# Shaping a minibinder against HEPPS_02230

The target is HEPPS_02230, a UPF0122 protein from Candidatus Hepatoplasma crinochetorum. The sequence used here may be one domain of it.

Target sequence: MNIKKINKLSKLTKYFDLYKLLLTEKQQQLFELYYFKDYSLTEIASFHNVSRTSVYDILKTAERNLVDLENKLKLNEINEELIKLIDKIEDKKLRDDFFNLLKKY

The starting design is a helical minibinder of 83 residues: SRRDELAEEEFPGLLKIKERALSDKEVREAFRRFILAFVEFVREGNSEGSEELKKRVARAYRDFKKAALRLGARDIREERRRR

Computed backbone of the complex, before any changes:
Amino acid sequence: MNIKKINKLSKLTKYFDLYKLLLTEKQQQLFELYYFKDYSLTEIASFHNVSRTSVYDILKTAERNLVDLENKLKLNEINEELIKLIDKIEDKKLRDDFFNLLKKY
Amino acid sequence: SRRDELAEEEFPGLLKIKERALSDKEVREAFRRFILAFVEFVREGNSEGSEELKKRVARAYRDFKKAALRLGARDIREERRRR
Repeated sequence: MNIKKINKLSKLTKYFDLYKLLLTEKQQQLFELYYFKDYSLTEIASFHNVSRTSVYDILKTAERNLVDLENKLKLNEINEELIKLIDKIEDKKLRDDFFNLLKKY
Repeated sequence: SRRDELAEEEFPGLLKIKERALSDKEVREAFRRFILAFVEFVREGNSEGSEELKKRVARAYRDFKKAALRLGARDIREERRRR
């Protein structure tokens, strides 16, 4: 597995954590099965009694929606900038408090 | 404002993001409130009395995130109606 593919997966899962409530329920379910539970397209298709092509199309739409939401809303970019600023705070307890804030919300 | 200028001096990257992503008035105002609360807590968040400041920062961040997600939901609905 190459670094570019690992980075793409990491970005998509971060976007999903931020934006999943804006996806349809089916998009959320299939995304979780594929990216978090590591089921194949064929297994997911069997579970839902649909074609493999239908699962693939739904996943690609979900991925495109997540990328589009980040392009418009920049919540991940903002969080990454906040992390850089928080890392510069010398007080460890204060840093930990802010990191926990970002994770919780 | 004066507080906006101080936040720009200490956290310039965060205010730069506001211009690219935050065209909506409600989202910009919520982000501004969050950044100002964040800066205040960093400056004055010692161990004494810091719990109330933490709650204010947490609420402001939550409000900002909710406003951004409402904008995203609205844009999705508008895109579907145009089709």

The site on the target is mostly helical. It includes hydrophobic residues such as L22, L73, L75, I78, L82, L85, F98, L101 and L102, along with the charged K72, E77, E81, K93 and D97 and the terminal Y105.

Every structure here, and every gain, loss or tie in binding, comes from computation rather than measurement. Each candidate makes a few swaps in the template, meaning the best design so far. Swap positions always refer to the binder.

## 1. Positions 14, 31, 61 and 73

This candidate swaps L to K at position 14, F to P at 31, Y to F at 61 and A to I at 73. Set against the template, it is predicted to be a far weaker binder.

In the template, L14 rests on target L85, F31 meets target I78, and Y61 hydrogen-bonds to target N79. The candidate has no reliable pose. A proline inside a helix and a charge beside a leucine are plausible culprits, but the swaps can't be separated.

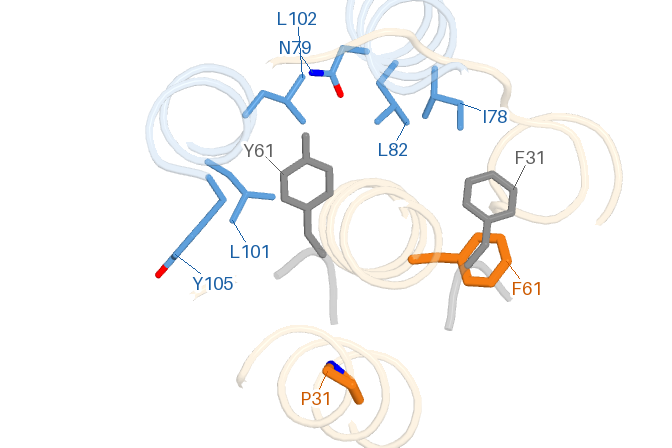
Y to F at 61 and F to P at 31, overlaid on the template's pose near target I78, N79 and L102, with old side chains gray, new ones orange and target residues blue. In every panel, a dashed line is a polar contact in that particular model; the text counts only contacts that most of the models share.

## 2. Positions 11, 17, 54 and 58

The swaps are F to Q at position 11, I to F at 17, K to R at 54 and A to L at 58. Put simply, they make the modelled binder stick far less tightly.

The template's F11 touches target L85, its I17 fits against target I78 and E81, and its K54 pairs with target D97. A rigid ring at 17 might crowd that fit, though without a trustworthy pose this is a guess.

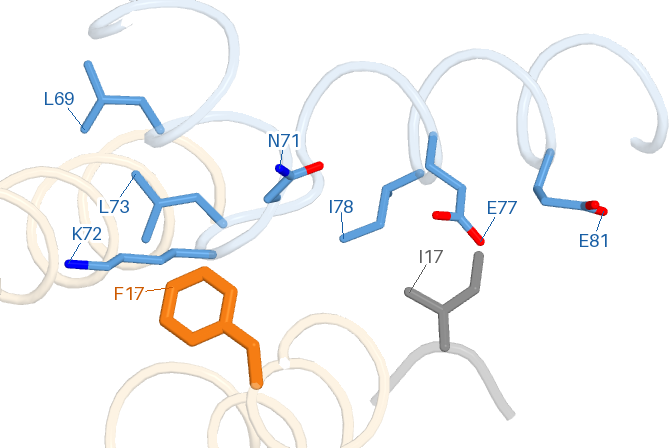
I to F at 17, overlaid on the template's pose near target E77, I78 and E81.

## 3. Positions 20 and 22

With R to L at position 20 and L to P at 22, predicted binding goes up sharply.

Binder R20 gives up a salt bridge with target E77, and the leucine lies against both E77 and I78. Binder position 22, previously without a steady partner, now meets target L73. Binder K16 also gains a salt bridge to target E81, while F11 and F31 lose their contacts.

Covering hydrophobic surface may be worth more than the old ion pair, and proline may stiffen its loop. Both swaps enter the template.

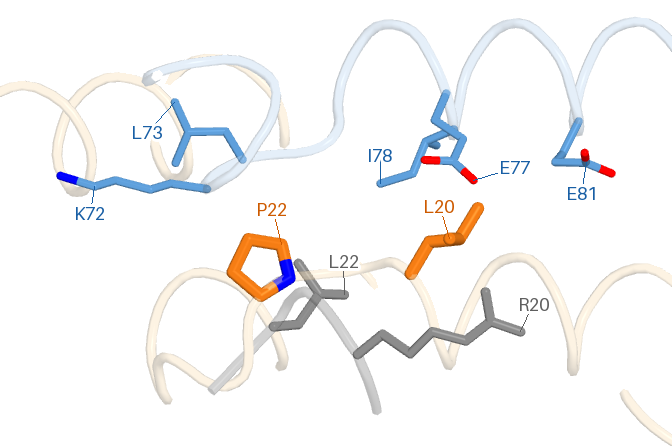
R to L at 20 and L to P at 22 near target L73, E77 and I78, with the old binder overlaid on the new pose.

## 4. Positions 34, 61, 62 and 68

F to R at position 34, Y to F at 61, R to F at 62 and A to L at 68: likely a much poorer binder than the template, by prediction.

Binder F34 covers target L82, whereas arginine hydrogen-bonds to target N79, a bond that position 61 loses. Binder F62 stays on target Y105, and L68 extends to target L73. Putting a charge into a hydrophobic patch looks like the most probable cost.

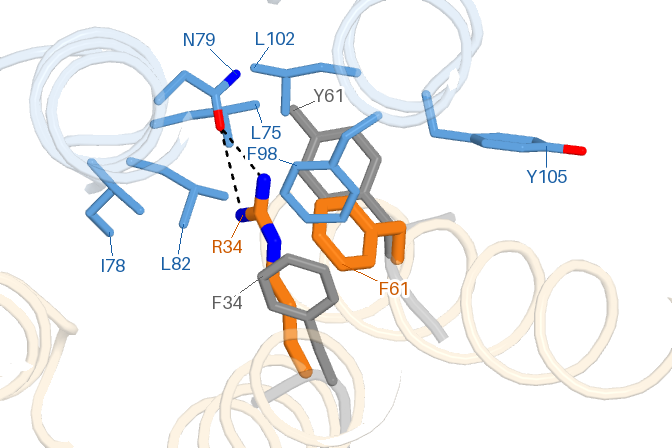
Y to F at 61 and F to R at 34 near target N79, L82 and F98.

## 5. Positions 41 and 55

The variant with F to L at position 41 and K to E at 55 is a stronger predicted binder than the template.

Binder L41 keeps the ring's partners, target L94 and F98, and position 55 has no steady partner before or after. Binder N46 gains target K93, while V57 loses target L101. These contacts don't clearly explain the gain, though a negative charge may suit this lysine-rich end of the target. Both swaps carry forward.

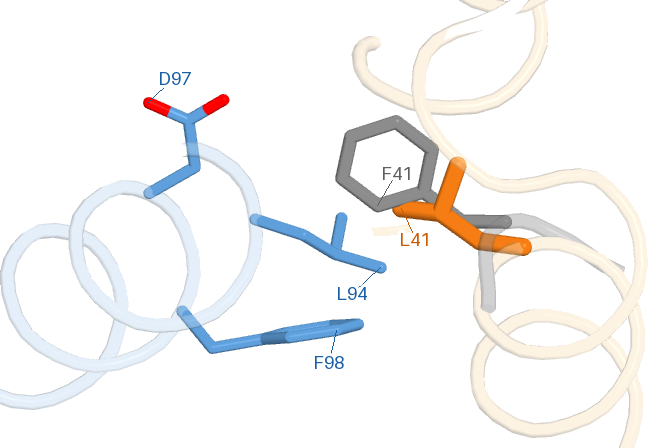
F to L at 41 beside target L94, D97 and F98.

## 6. Positions 69 and 73

Swapping L to W at position 69 and A to F at 73 is expected to loosen the binder's hold.

The binder's L69 nestles against target Y19 and L22. Tryptophan trades that for a hydrogen bond to the backbone of target L18, while binder F73 takes up contact with L22. The large rings may fit this corner less neatly than leucine does. The template stays.

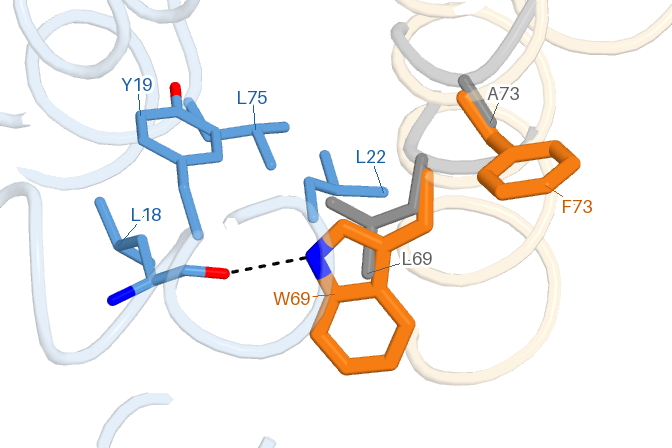
L to W at 69 and A to F at 73 near target L18, Y19 and L22.

## 7. Positions 38 and 58

With F to I at position 38 and A to V at 58, computed binding drops steeply.

Binder F38 spans target I86 and F98, but isoleucine reaches only F98. Binder V58 adds contact with target L101 and Y105. The lost reach may outweigh that, and both new residues branch close to the backbone, which helices tend to dislike.

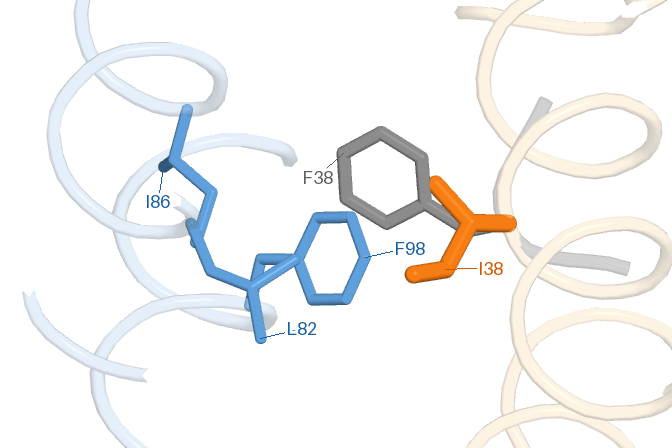
F to I at 38 beside target L82, I86 and F98.

## 8. Positions 21 and 58

A to V at position 21 and A to L at 58: likely on par with the template in the model.

Binder position 21 only grazes target I78 either way. Leucine at 58 makes fuller contact with target L101, yet no benefit shows. There seems to be room for it, but neither swap is kept.

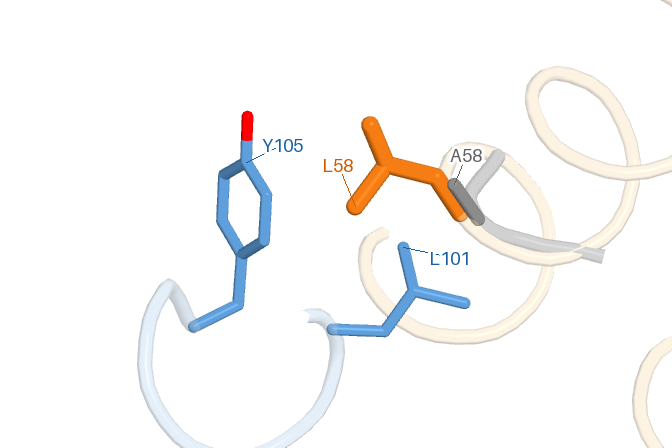
A to L at 58 near target L101 and Y105.

## 9. Positions 14 and 38

The candidate with L to Q at position 14 and F to L at 38 is predicted to bind much more weakly than the template.

Polar glutamine nearly lets go of target L85. Binder L38 holds target F98 but misses I86, just as isoleucine did. Both swaps thin the hydrophobic interface, and the repeated loss suggests that position 38 needs its ring.

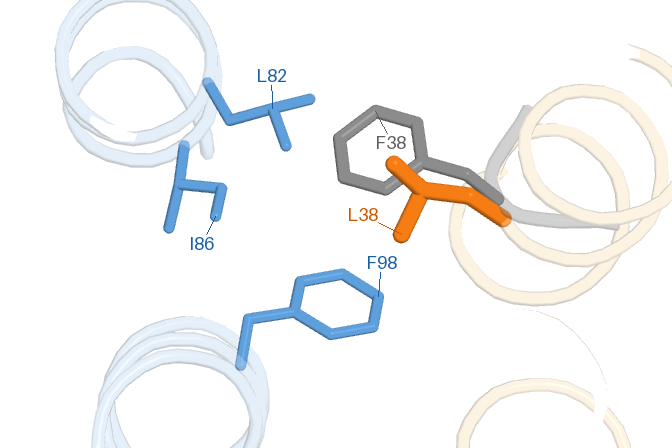
F to L at 38 beside target L82, I86 and F98.

## 10. Positions 13, 17, 20 and 54

This candidate swaps G to L at position 13, I to L at 17, L to I at 20 and K to R at 54. In short, it is expected to stick less tightly.

Binder L13 settles on target L85, while position 17 shifts from L85 toward target I78. Binder I20 adds target K74, and R54 keeps the salt bridge to target D97. The contacts offer no clear cause, though the loop may miss its flexible glycine.

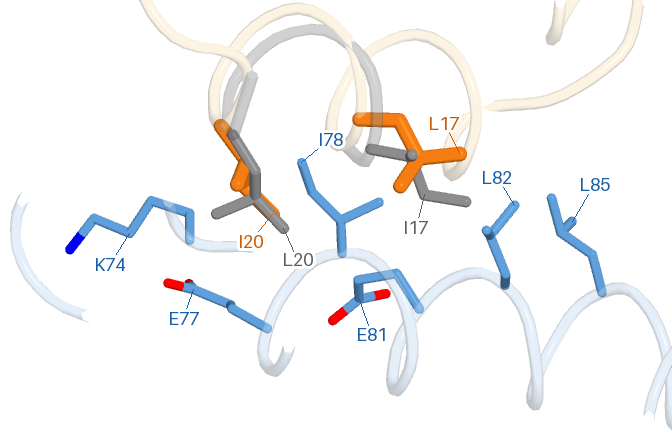
I to L at 17 and L to I at 20 near target K74, I78, E81 and L85.

## 11. Positions 16, 46, 54 and 62

With K to R at position 16, N to D at 46, K to V at 54 and R to L at 62, predicted binding goes down.

The salt bridge from binder position 16 moves from target E81 to E77. Binder D46 leaves target K93 and brushes the like-charged D91, V54 cannot pair with target D97, and L62 stays on target Y105. Poorer charge matching is a reasonable reading.

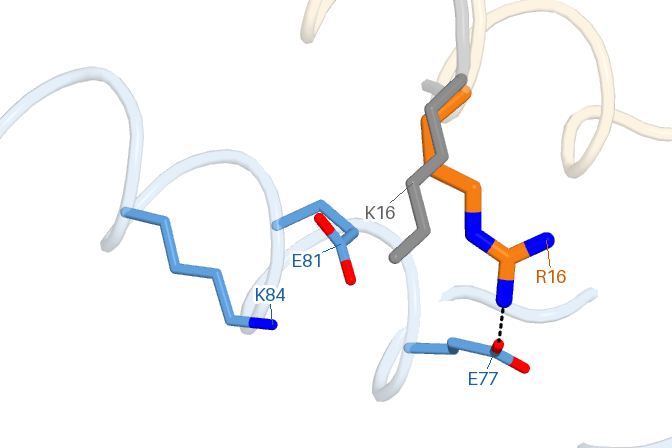
K to R at 16 near target E77, E81 and K84.

## 12. Positions 13, 64, 71 and 72

G to M at position 13, F to Y at 64, L to Y at 71 and G to M at 72: likely a far poorer binder, according to the prediction.

No dependable pose emerges. In the template, F64 sits on target L75, L71 on target L73, and G72 close to target L22, L69 and L73. Extra bulk could push these surfaces apart.

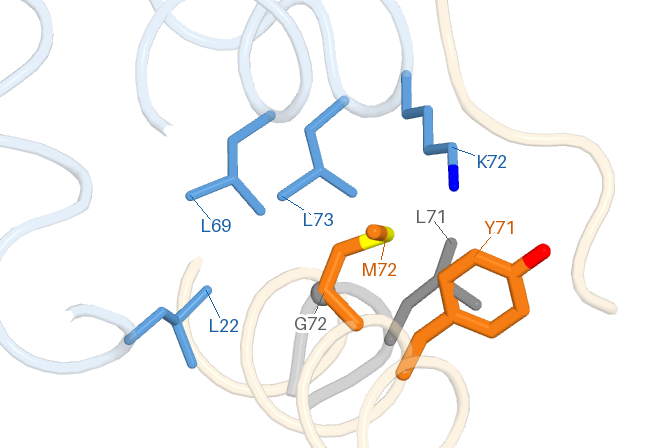
G to M at 72 and L to Y at 71 near target L22, L69 and L73.

## 13. Positions 64 and 72

The variant with F to L at position 64 and G to R at 72 is a far weaker predicted binder than the template.

Again the pose is uncertain. Leucine removes the ring that meets target L75, and arginine puts a long, charged chain beside the target's leucines. Binder G72 may mark a tight spot, but both candidates that replace it also change F64, so either could be responsible.

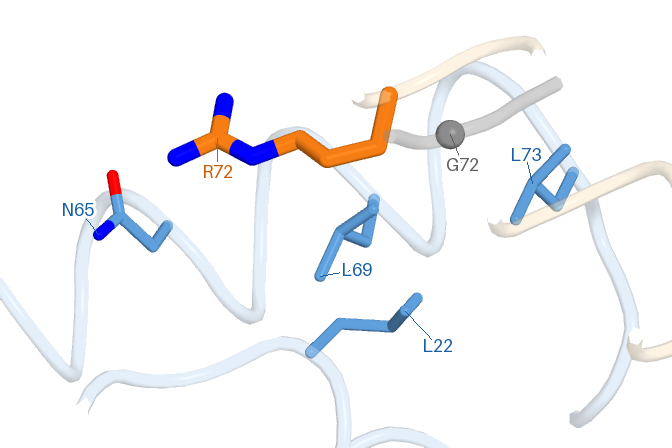
G to R at 72 near target L22, N65, L69 and L73.

## 14. Positions 45 and 58

Swapping G to A at position 45 and A to L at 58 makes the modelled binder stick much less tightly.

Binder L58 meets target L101, as it does in candidate 8 without apparent harm, so suspicion falls on position 45. Alanine there only skims target D91 and L94, but neighboring binder N46 loses target K93. The loop may need a backbone shape that glycine adopts more easily.

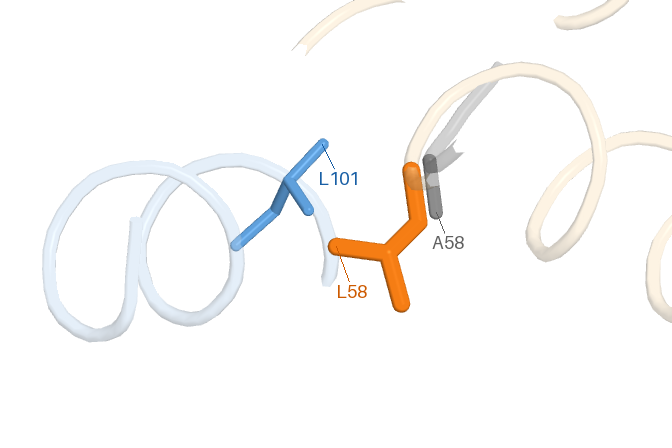
A to L at 58 beside target L101.

## 15. Positions 9, 42, 46 and 62

With E to V at position 9, V to A at 42, N to S at 46 and R to H at 62, computed binding goes up.

Binder N46 merely touches target K93, whereas serine hydrogen-bonds to K93 and D97 and also meets L94. Binder A42 keeps target F98 but releases I89, H62 stays on target Y105, and V9 has no steady partner. Elsewhere, binder E55 gains a salt bridge to target K104.

Smaller side chains may let the loop settle closer, though no swap is tested alone. All four join the template.

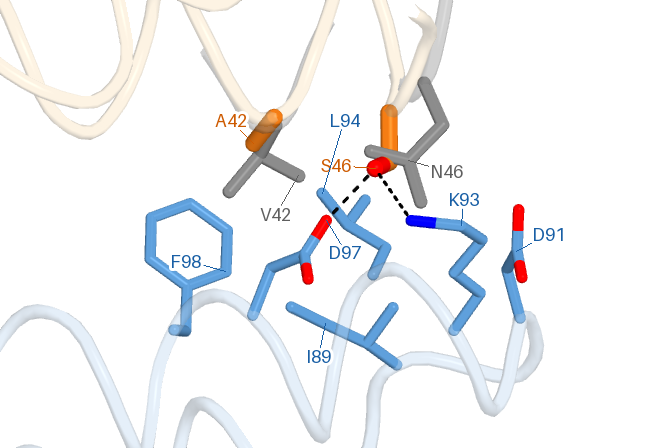
N to S at 46 and V to A at 42 near target K93, L94, D97 and F98.

## 16. Positions 61 and 75

Y to F at position 61 and D to L at 75: likely level with the template in predicted binding.

Binder F61 loses the hydrogen bond to target N79 but still covers target L82 and L102. The leucine loses a salt bridge to target K72 but still lies against it. Neither polar link appears essential, and the template is unchanged.

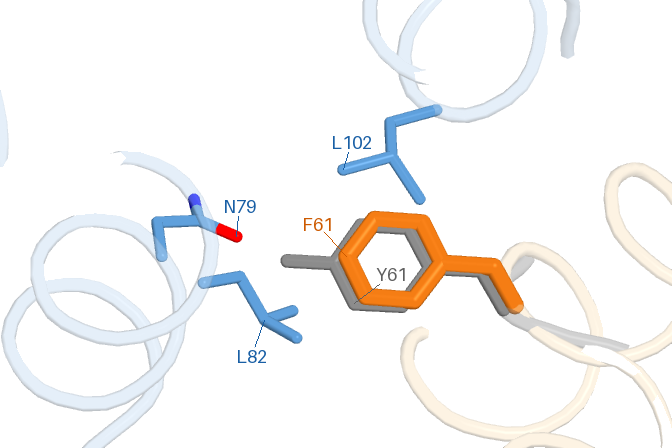
Y to F at 61 beside target N79, L82 and L102.

## 17. Positions 66 and 75

The variant with K to Q at position 66 and D to L at 75 is predicted to be an equivalent binder to the template.

Binder position 66 has no steady partner either way, and leucine again touches target K72 without the ion pair. Perhaps water competes for that salt bridge, leaving little net benefit. Neither swap is adopted.

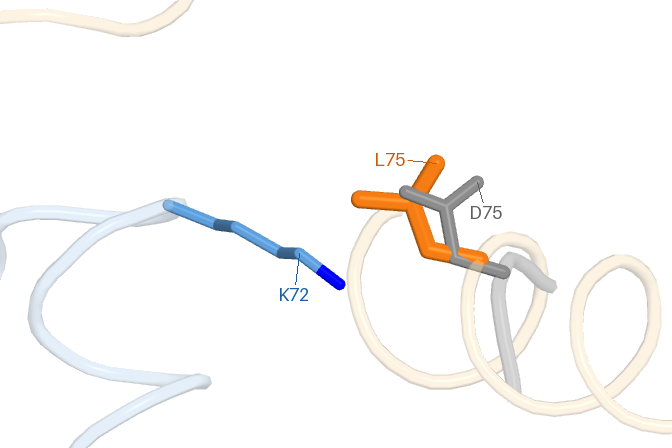
D to L at 75 beside target K72.

## 18. Positions 11, 12, 21 and 34

The swaps are F to L at position 11, P to K at 12, A to F at 21 and F to L at 34. Together they are expected to loosen the binder's grip greatly.

The model finds no convincing pose. The template's F34 bridges target L82 and L102, which leucine may fail to do. A ring at 21 could also crowd target I78, and losing binder P12 could slacken its loop.

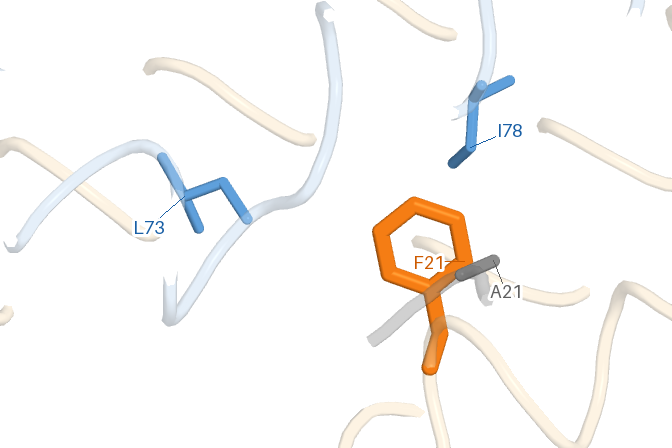
A to F at 21, overlaid on the template's pose near target L73 and I78.

## 19. Positions 65 and 75

With K to R at position 65 and D to N at 75, predicted binding stays put.

Like the lysine, binder R65 only brushes target L75 and L102, and it adds a light touch on Y105. Binder N75 drops the salt bridge and nearly leaves target K72. Both positions seem forgiving, and the template stands.

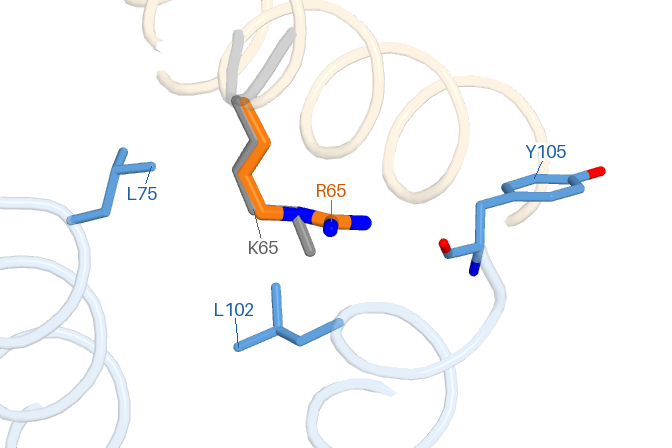
K to R at 65 near target L75, L102 and Y105.

## What this target wants

The best design is candidate 15, which also carries the swaps from candidates 3 and 5. It has a confidently modelled interface and is predicted to bind far better than the start.

Final sequence: SRRDELAEVEFPGLLKIKELAPSDKEVREAFRRFILAFVELAREGSSEGSEELKERVARAYHDFKKAALRLGARDIREERRRR

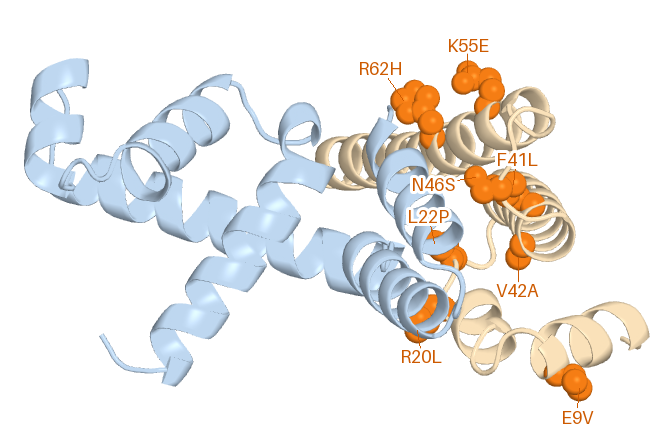
The whole final complex, with the target pale blue, the binder pale orange and side chains that differ from the start shown as orange spheres.

The predictions favor an aromatic center: binder F34 on target L82 and L102, F38 across target I86 and F98, and F64 on target L75 and I78. Binder position 61 takes either tyrosine or phenylalanine. Around these they favor moderate hydrophobic side chains, with binder L14 on target L85, I17 on L82, L20 on I78, P22 and L71 on L73, L41 and A42 on F98, and L69 on Y19 and L22.

At the polar edges, the favored design has a small hydrogen-bonding serine at 46 and matched charges: binder K16 with target E81, K54 with D97, and E55 with K104. The salt bridge from binder position 75 appears optional.

The predictions argue against shrinking the central rings, putting charges into hydrophobic patches, adding bulk around binder positions 69 to 73, and replacing the glycines at 13, 45 and 72. Because the swaps always come in groups, each of these position-level lessons remains an inference.